Client: My target is a DUF4352 domain-containing protein from Flavobacterium, possibly just one domain of it: MKTILPYLVLMIVTIGQTDTLTTTRTYSFQNHSQLNTETIDYIQLVFKKGAIIKGKYYGNDDNIHFVADIKLKNTSQKDELSFTLHNYKFCDELSSPFKKIKCSKIENPPFEEAGEPTFSGDIIQDQIKLRRGFYYYQSRFDSMNFTLVKEE

The starting design is a minibinder of 69 residues: MTREERKEQLYAEMIVLDRELNRLATRLAYLKQQDPGSPDNRQAIADTEARIEAVKAEFFEVNAQYDAL

The two are predicted to dock like this:
């Protein structure tokens, strides 16, 4: 009878490890394919039990680098995404999820006149087909196709 | 050029203008966080604001043409 308890504890620990893990997926988008200027945006999402629980957006354009928190509008699932961006910070160099970078809180967030940018899209296999609402006309959108570059 | 081709062209132009507006808005936020006492910085802010108004006017003109089709 005493030998059964050790096996139960080991089995419970093993099961708990696999069921409680989070998965972090990082996606990239080349937002300028123009000749001498390459800019890459990143979306990093954390999944737990099939749901998106948090994320960050890493934005880069010319010499302006920012990171923001993703604020989900709906209960998120693996295959769909709807969000706005909050808590913008300016970064001293290329904003990336792969390197620690010094970033400072923005006193006056962008888009104050036009309102917060809205994003909606679908996660299909290793891609996010994202739609960013227009600055002055949120019912129209620009398409941004993000591709998975890391899963951990 | 067909109506559908013209609509596609106008929508592509709106995308270009929208991307510029997003860039300028981010730049403006960055500049406003810099040294407020700098005359060069105040000029850069004013120039950026003027560009936003110009691009905004062009965007609304293209949008009106799109809606008219």
């Amino acid at each position: 009878m005493k030998t059964i308890l050790p096996y139960l504890v080991l089995m419970i620990v093993t099961i708990g490890q696999t069921d409680t893990l989070t998965t972090t997926r990082t996606y990239s988008f080349q937002n300028h394919s123009q000749l001498n200027t390459e800019t890459i945006d990143y979306i990093q999402l954390v999944f737990k039990k099939g749901a998106i629980i948090k994320g960050k957006y890493y934005g880069n354009d010319d010499n302006i680098h920012f990171v923001a928190d993703i604020k989900l509008k709906n209960t998120s699932q693996k295959d769909e995404l709807s969000f706005t961006l909050h808590n913008y910070k300016f970064c001293d160099e290329l904003s990336s999820p792969f390197k620690k970078i010094k970033c400072s809180k923005i006193e006056n967030p962008p888009f104050e006149e036009a309102g917060e940018p809205t994003f909606s899209g679908d996660i299909i296999q290793d891609q996010i087909k994202l739609r960013r609402g227009f600055y002055y006309y949120q019912s129209r959108f620009d398409s941004m196709n993000f591709t998975l570059v890391k899963e951990e | 050029m067909t109506r559908e081709e013209r609509k596609e062209q106008l929508y592509a132009e709106m995308i270009v203008l929208d991307r510029e507006l997003n860039r300028l808005a981010t730049r403006l936020a960055y500049l406003k966080q810099q040294d407020p006492g700098s005359p060069d910085n105040r000029q850069a802010i004013a120039d950026t604001e003027a560009r936003i108004e110009a691009v905004k006017a062009e965007f609304f003109e293209v949008n009106a043409q799109y809606d008219a089709l």

How does it sit on the target?

Consultant: All the structures and outcomes here are computed; none are measured. The binder uses two helices. Along the first, Tyr11, Met14, Ile15 and Asp18 gather around target Phe134, while later turns reach target Phe111, Ile64 and Phe90. The second helix lies against the target loop carrying Tyr136, Tyr137 and Arg140. Each design is compared with the incumbent, the best so far.

Client: Binder Asn22, in the first helix, touches target Phe111. Does Asn22→Arg leave affinity intact?

Consultant: Yes, predicted affinity is intact, and the starting design remains the incumbent. Arginine reaches target Pro117, Arg132 and Tyr135 and hydrogen-bonds to the Gly133 backbone. Repulsion from Arg132 may cancel those gains.

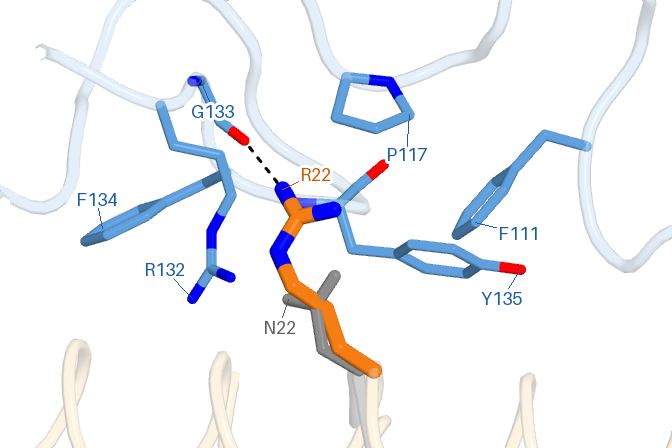
Asn22→Arg near target Phe111, Arg132 and Tyr135, with the old side chain gray, the new one orange and target residues blue. These views use one predicted model apiece and draw its polar contacts as dashes; the text goes by what most predictions agree on, which may be fewer bonds.

Client: A turn along, binder Thr26 rests on target Ile64. What's the effect of Thr26→Ile on binding?

Consultant: Positive, as modelled. Isoleucine settles against target Phe66, Pro110 and Phe111, a hydrophobic cluster that probably suits it better than the smaller, partly polar threonine. This design becomes the incumbent.

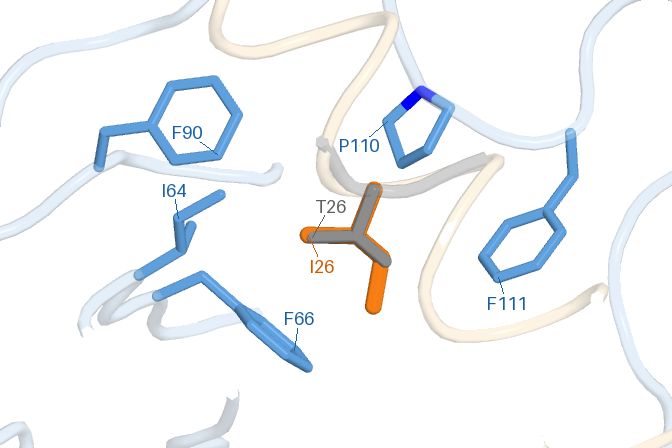
Thr26→Ile with target Ile64, Phe66, Pro110 and Phe111.

Client: On either side, binder Ala25 touches target Phe111 and Tyr135, while binder Arg27 now meets target Ile64 and pairs with Asp62. Is Ala25→Phe/Arg27→Tyr harmful or helpful?

Consultant: Helpful, the predictions suggest, so both edits join the incumbent. Phenylalanine keeps alanine's partners and adds target Ala114 and Tyr136. Tyrosine gives up the salt bridge and lies against target Ile64 and Phe90. Both rings plausibly bury more nonpolar surface, but neither can be credited separately.

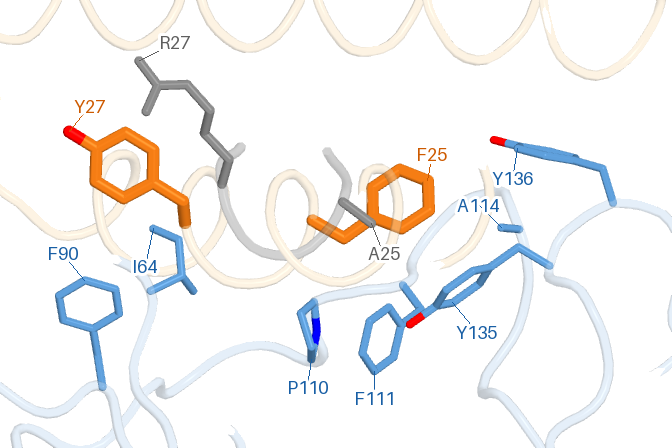
Ala25→Phe/Arg27→Tyr with target Ile64, Phe90, Phe111, Tyr135 and Tyr136.

Client: Binder Tyr11 contacts target Phe134 and Arg140 and hydrogen-bonds to the Phe141 backbone. Binder Asp18 touches target Phe134, pairs with Arg132 and hydrogen-bonds to the Tyr135 backbone. Would Tyr11→Ile/Asp18→Phe make the binder better?

Consultant: Probably not; it looks far worse in the predictions. Isoleucine finds no stable partner, and phenylalanine lies on target Arg132, Gly133 and Phe134 without aspartate's polar bonds. Losing the backbone hydrogen bonds and salt bridge is the likely cost, though each edit's share is unknown.

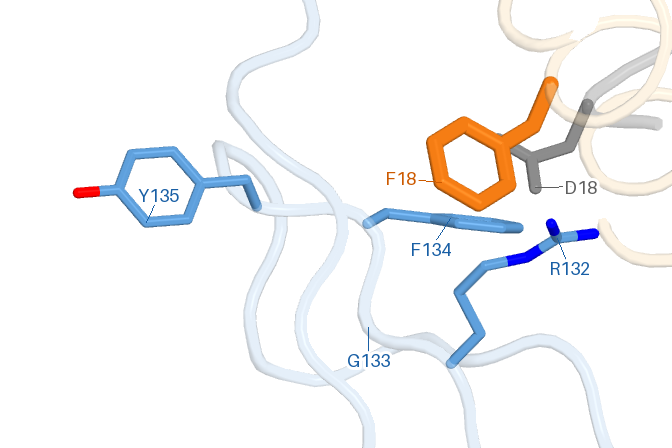
Asp18→Phe with target Arg132, Gly133, Phe134 and Tyr135.

Client: Binder Gln33 hydrogen-bonds to the target backbone at Lys105 and Glu107. In the second helix, Lys56 pairs with target Glu113 and touches Tyr136. Does the binder bind better with Gln33→Asp/Lys56→Phe?

Consultant: No, it is predicted to bind worse. Aspartate touches target Ile106 and keeps the Glu107 bond, but loses the one to Lys105. Phenylalanine still meets target Tyr136 but cannot form a salt bridge. Either loss could matter, as could placing a negative charge near target Glu107.

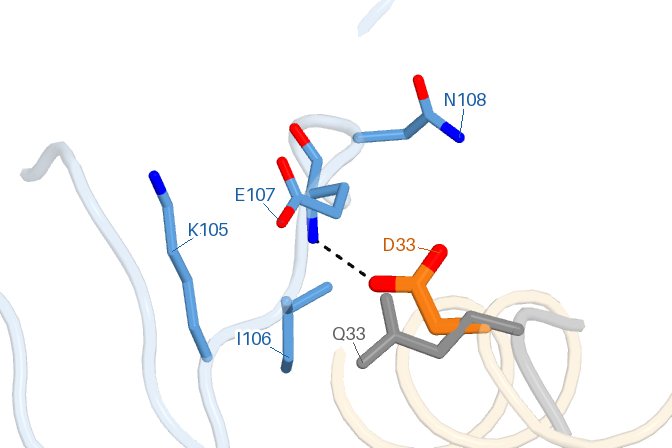
Gln33→Asp with target Lys105, Ile106 and Glu107.

Client: Binder Asn22 now touches target Arg132 and hydrogen-bonds to Tyr135, while binder Arg23 touches target Ile64 and pairs with Asp61. Explain briefly how Asn22→Gln/Arg23→Ala changes binding.

Consultant: It leaves computed binding as is, so neither edit is kept. Glutamine contacts target Phe66 and Tyr135, and alanine still meets target Asp61 and Ile64. The lost hydrogen bond and salt bridge seem to be worth little overall.

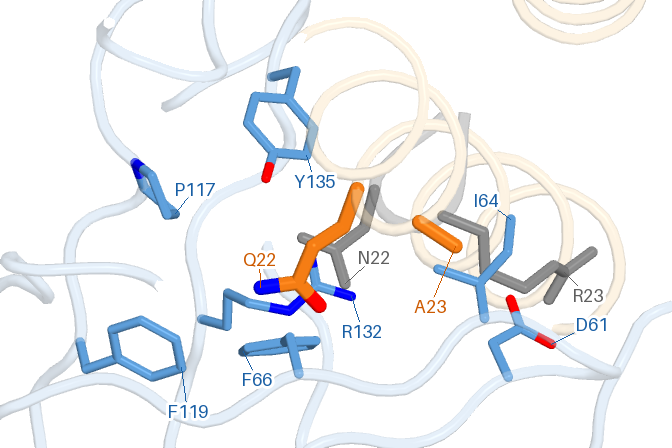
Asn22→Gln/Arg23→Ala with target Asp61, Ile64, Phe66 and Tyr135.

Client: Binder Ile15 sits against target Phe134 and Asp142. Does Ile15→Met leave affinity intact?

Consultant: No, predicted affinity drops. Methionine has the same partners, so the local contacts don't explain it. Perhaps isoleucine's compact, branched shape fits better than a flexible chain.

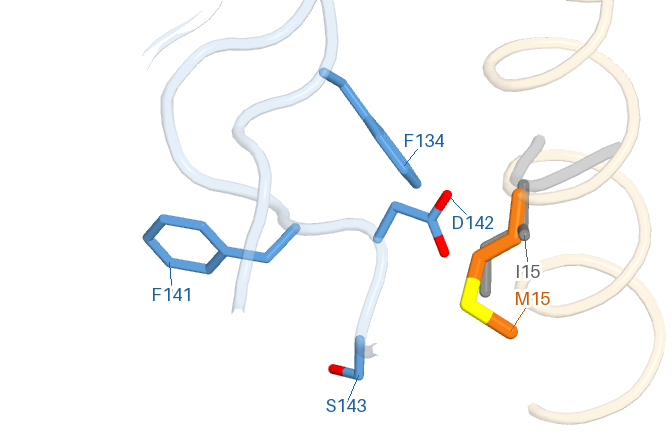
Ile15→Met with target Phe134 and Asp142.

Client: Back to binder Arg23, beside target Asp61 and Ile64. What's the effect of Arg23→Ala alone?

Consultant: Neutral, by prediction, and the incumbent stands. Alanine keeps both neighbors without the salt bridge to Asp61. Such charge pairs often add little, because water solvates the separated charges well, and that may apply here.

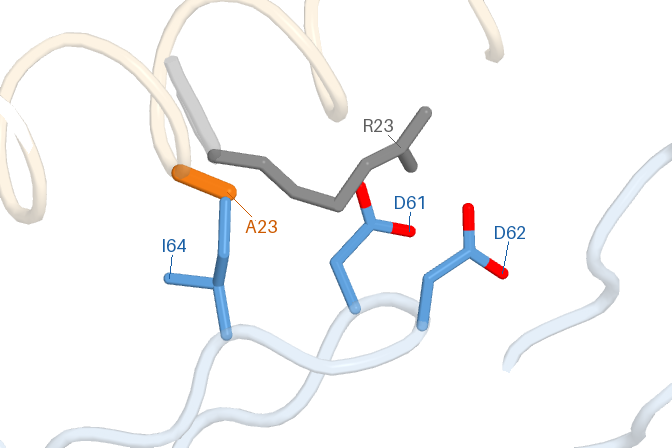
Arg23→Ala with target Asp61, Asp62 and Ile64.

Client: Binder Phe25 lies among target Phe111, Ala114, Tyr135 and Tyr136. From the second helix, Phe59 meets target Phe134, Tyr136 and Tyr137. Is Phe25→Gln/Phe59→Met harmful or helpful?

Consultant: Harmful, going by the predictions. Glutamine retains only target Phe111 and Tyr135, and methionine only target Phe134 and Tyr137. Both let go of target Tyr136, as does binder Phe60. This aromatic patch seems to prefer broad rings, though either edit could be responsible.

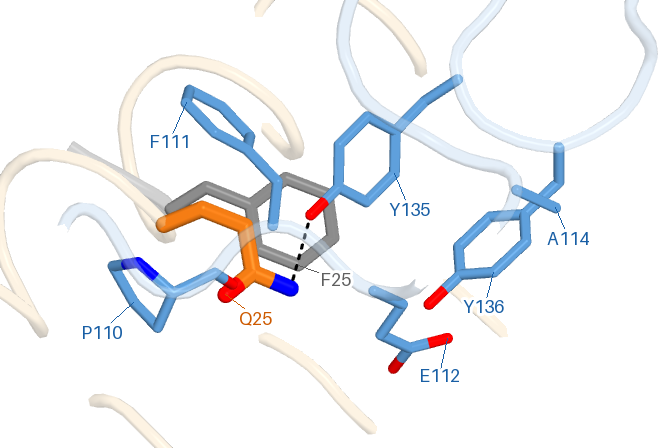
Phe25→Gln with target Phe111, Ala114, Tyr135 and Tyr136.

Client: Binder Asp18 and Asn22 both engage target Arg132 and Tyr135. Would Asp18→Asn/Asn22→Tyr make the binder better?

Consultant: Probably not; modelled binding looks unchanged, and the incumbent stays. Asparagine loses the salt bridge but holds on to target Phe134 and the Tyr135 backbone. Tyrosine reaches target Phe66, Pro117, Arg132 and Tyr135 and hydrogen-bonds to Tyr88. The backbone bond may matter more than charge at position 18, unless tyrosine is masking a loss.

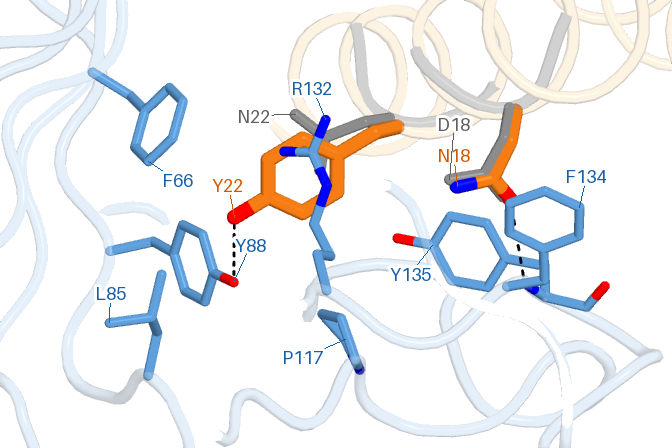
Asp18→Asn/Asn22→Tyr with target Phe66, Tyr88, Arg132 and Tyr135.

Client: Binder Gln33, late in the first helix, bonds to the backbone of target Lys105 and Glu107. Is binding better with Gln33→Val?

Consultant: No, it is expected to be about the same, so glutamine stays. Valine trades those hydrogen bonds for packing against target Ile106 and Glu107. The bonds appear replaceable, so their disruption alone probably doesn't explain the result for Gln33→Asp/Lys56→Phe.

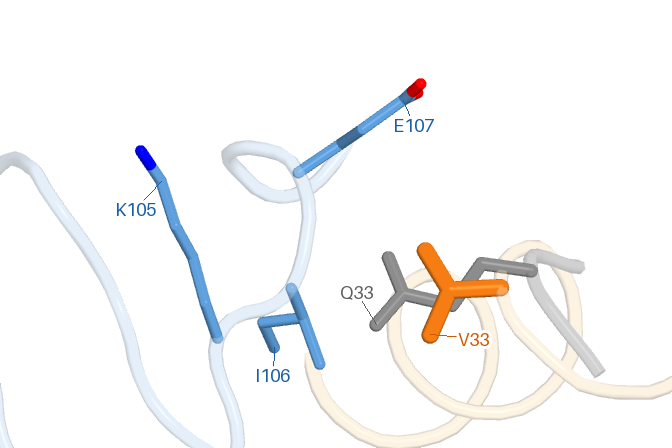
Gln33→Val with target Lys105, Ile106 and Glu107.

Client: Binder Tyr30 leans on target Phe90. In the second helix, Asn63 touches target Tyr137 and hydrogen-bonds to Arg140. Explain how Tyr30→Leu/Asn63→Asp changes binding.

Consultant: It erodes predicted binding. Leucine still meets Phe90, and aspartate keeps Tyr137 while forming a salt bridge with Arg140, so their contacts offer no clear cause. Binder Tyr27 does lose touch with target Phe90, which may signal looser packing.

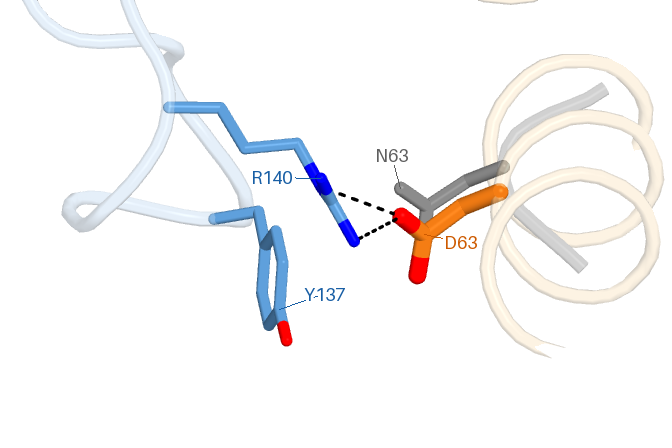
Asn63→Asp with target Tyr137 and Arg140.

Client: Returning to binder Ile15, against target Phe134 and Asp142, does Ile15→Leu leave affinity intact?

Consultant: No, computed affinity falls. Leucine keeps both partners, just as methionine does. Since it differs from isoleucine only in where it branches, shape is the likely issue, though the contacts can't confirm that.

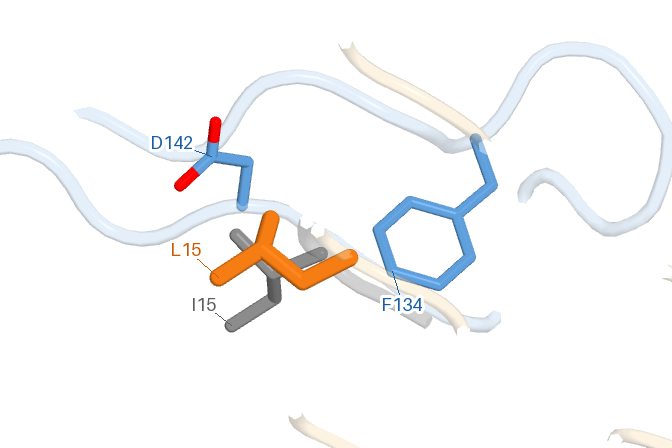
Ile15→Leu with target Phe134 and Asp142.

Client: Binder Ala29 touches target Pro110, far along the helix from where binder Ile15 meets target Phe134. What's the effect of Ile15→Leu/Ala29→Lys?

Consultant: Negative, and the predicted drop is large. Leucine again keeps its partners, while lysine leaves Pro110 for target Tyr88 and a salt bridge with Glu116. Leucine alone costs less, so lysine probably adds to the damage, perhaps by crowding a close approach to the target.

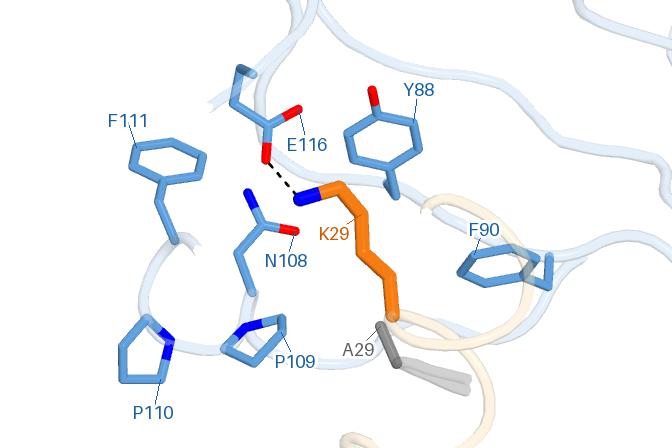
Ala29→Lys with target Tyr88, Pro110 and Glu116.

Client: Binder Asn22 contacts target Arg132 and Tyr135, and binder Arg23 contacts target Asp61 and Ile64. Is Asn22→Met/Arg23→His harmful or helpful?

Consultant: Neither, according to the predictions, so the incumbent holds. Methionine adds target Phe66 and Phe111, and histidine adds target Asn60 and Phe66, but the old hydrogen bond and salt bridge go. Both positions again seem tolerant.

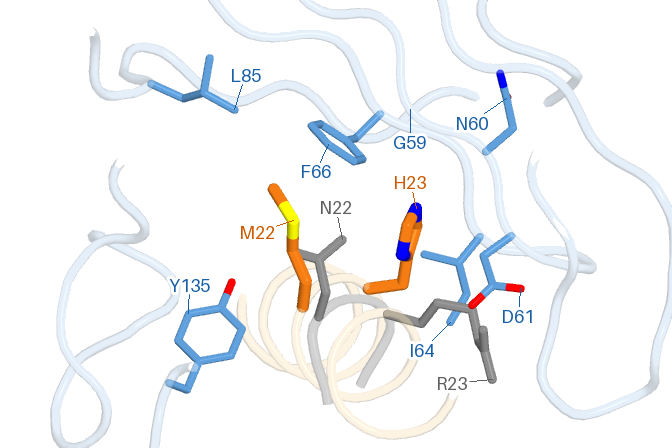
Asn22→Met/Arg23→His with target Asn60, Asp61, Ile64, Phe66 and Tyr135.

Client: Binder Tyr27 covers target Ile64 and Phe90, and binder Ala29 abuts target Pro110. Would Tyr27→Arg/Ala29→Gln make the binder better?

Consultant: Probably not; predicted binding looks much weaker. Arginine makes no lasting contact, while glutamine stays on Pro110. Losing the ring's packing and crowding position 29 are both plausible causes, and this design can't separate them.

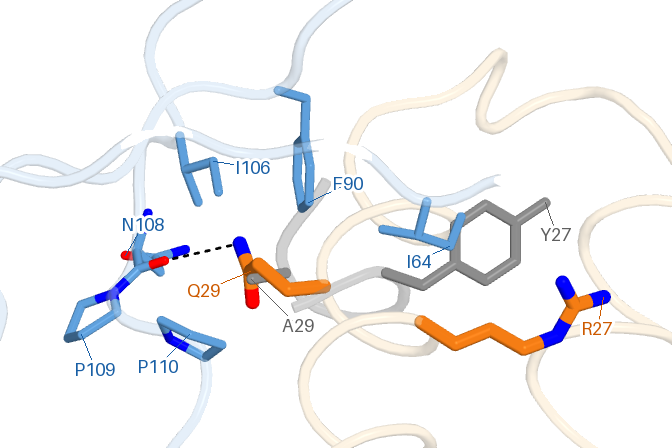
Tyr27→Arg/Ala29→Gln with target Ile64, Phe90 and Pro110.

Client: Binder Asp18 engages target Arg132, Phe134 and the Tyr135 backbone, and binder Tyr30 rests on target Phe90. Does the binder bind better with Asp18→Thr/Tyr30→Asp?

Consultant: No, the prediction is far worse. The binder can't be placed reliably, so there are no new contacts to interpret. Threonine might miss the backbone hydrogen bond, and aspartate might suit Phe90 poorly, but both ideas are conjecture.

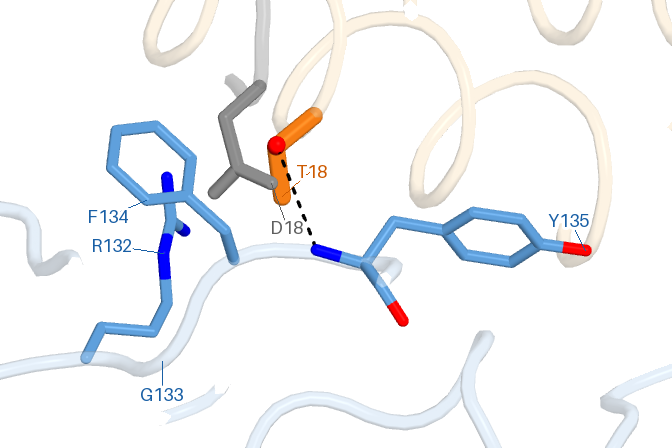
Asp18→Thr with target Arg132, Phe134 and Tyr135.

Client: Which design comes out best overall?

Consultant: The incumbent carrying Ala25→Phe/Thr26→Ile/Arg27→Tyr: MTREERKEQLYAEMIVLDRELNRLFIYLAYLKQQDPGSPDNRQAIADTEARIEAVKAEFFEVNAQYDAL

It is predicted to bind far better than the starting design, and its interface is modelled with confidence.

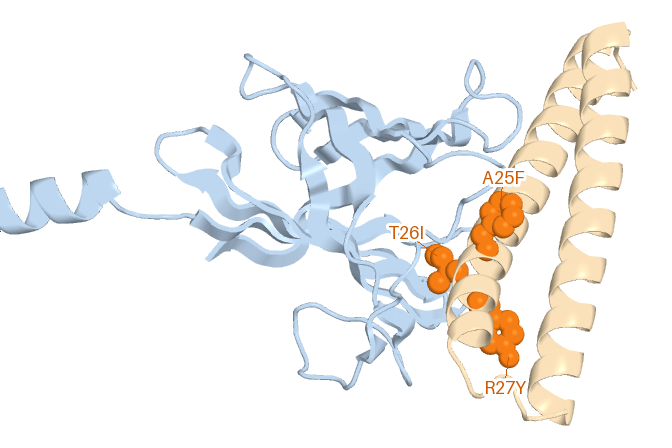
The whole final complex, with the target pale blue, the binder pale orange and side chains that differ from the start as orange spheres.

Client: So what does this target want from a binder?

Consultant: The predictions favor hydrophobic bulk in the middle of the first helix. Binder Ile26, the only edit that helps when made alone, faces target Phe66, Tyr88, Pro110 and Phe111. Rings at binder positions 25 and 27 together extend that packing toward target Tyr136 and Phe90. Around target Phe134, the favored binder residues are isoleucine specifically at 15 and, judging from paired edits, Tyr11 and a side chain at 18 that can hydrogen-bond to the target backbone.

Paired edits also support keeping binder Ala29 small and retaining Tyr30, along with Lys56, Phe59 and Asn63 on the second helix. Binder positions 22 and 23 accept varied chemistry without predicted gain, and 33 accepts valine. The predictions argue against long side chains at 29, stripping rings from the interface, giving up the backbone bonds at 11 and 18 together, and counting on a new salt bridge to make up for disturbed packing.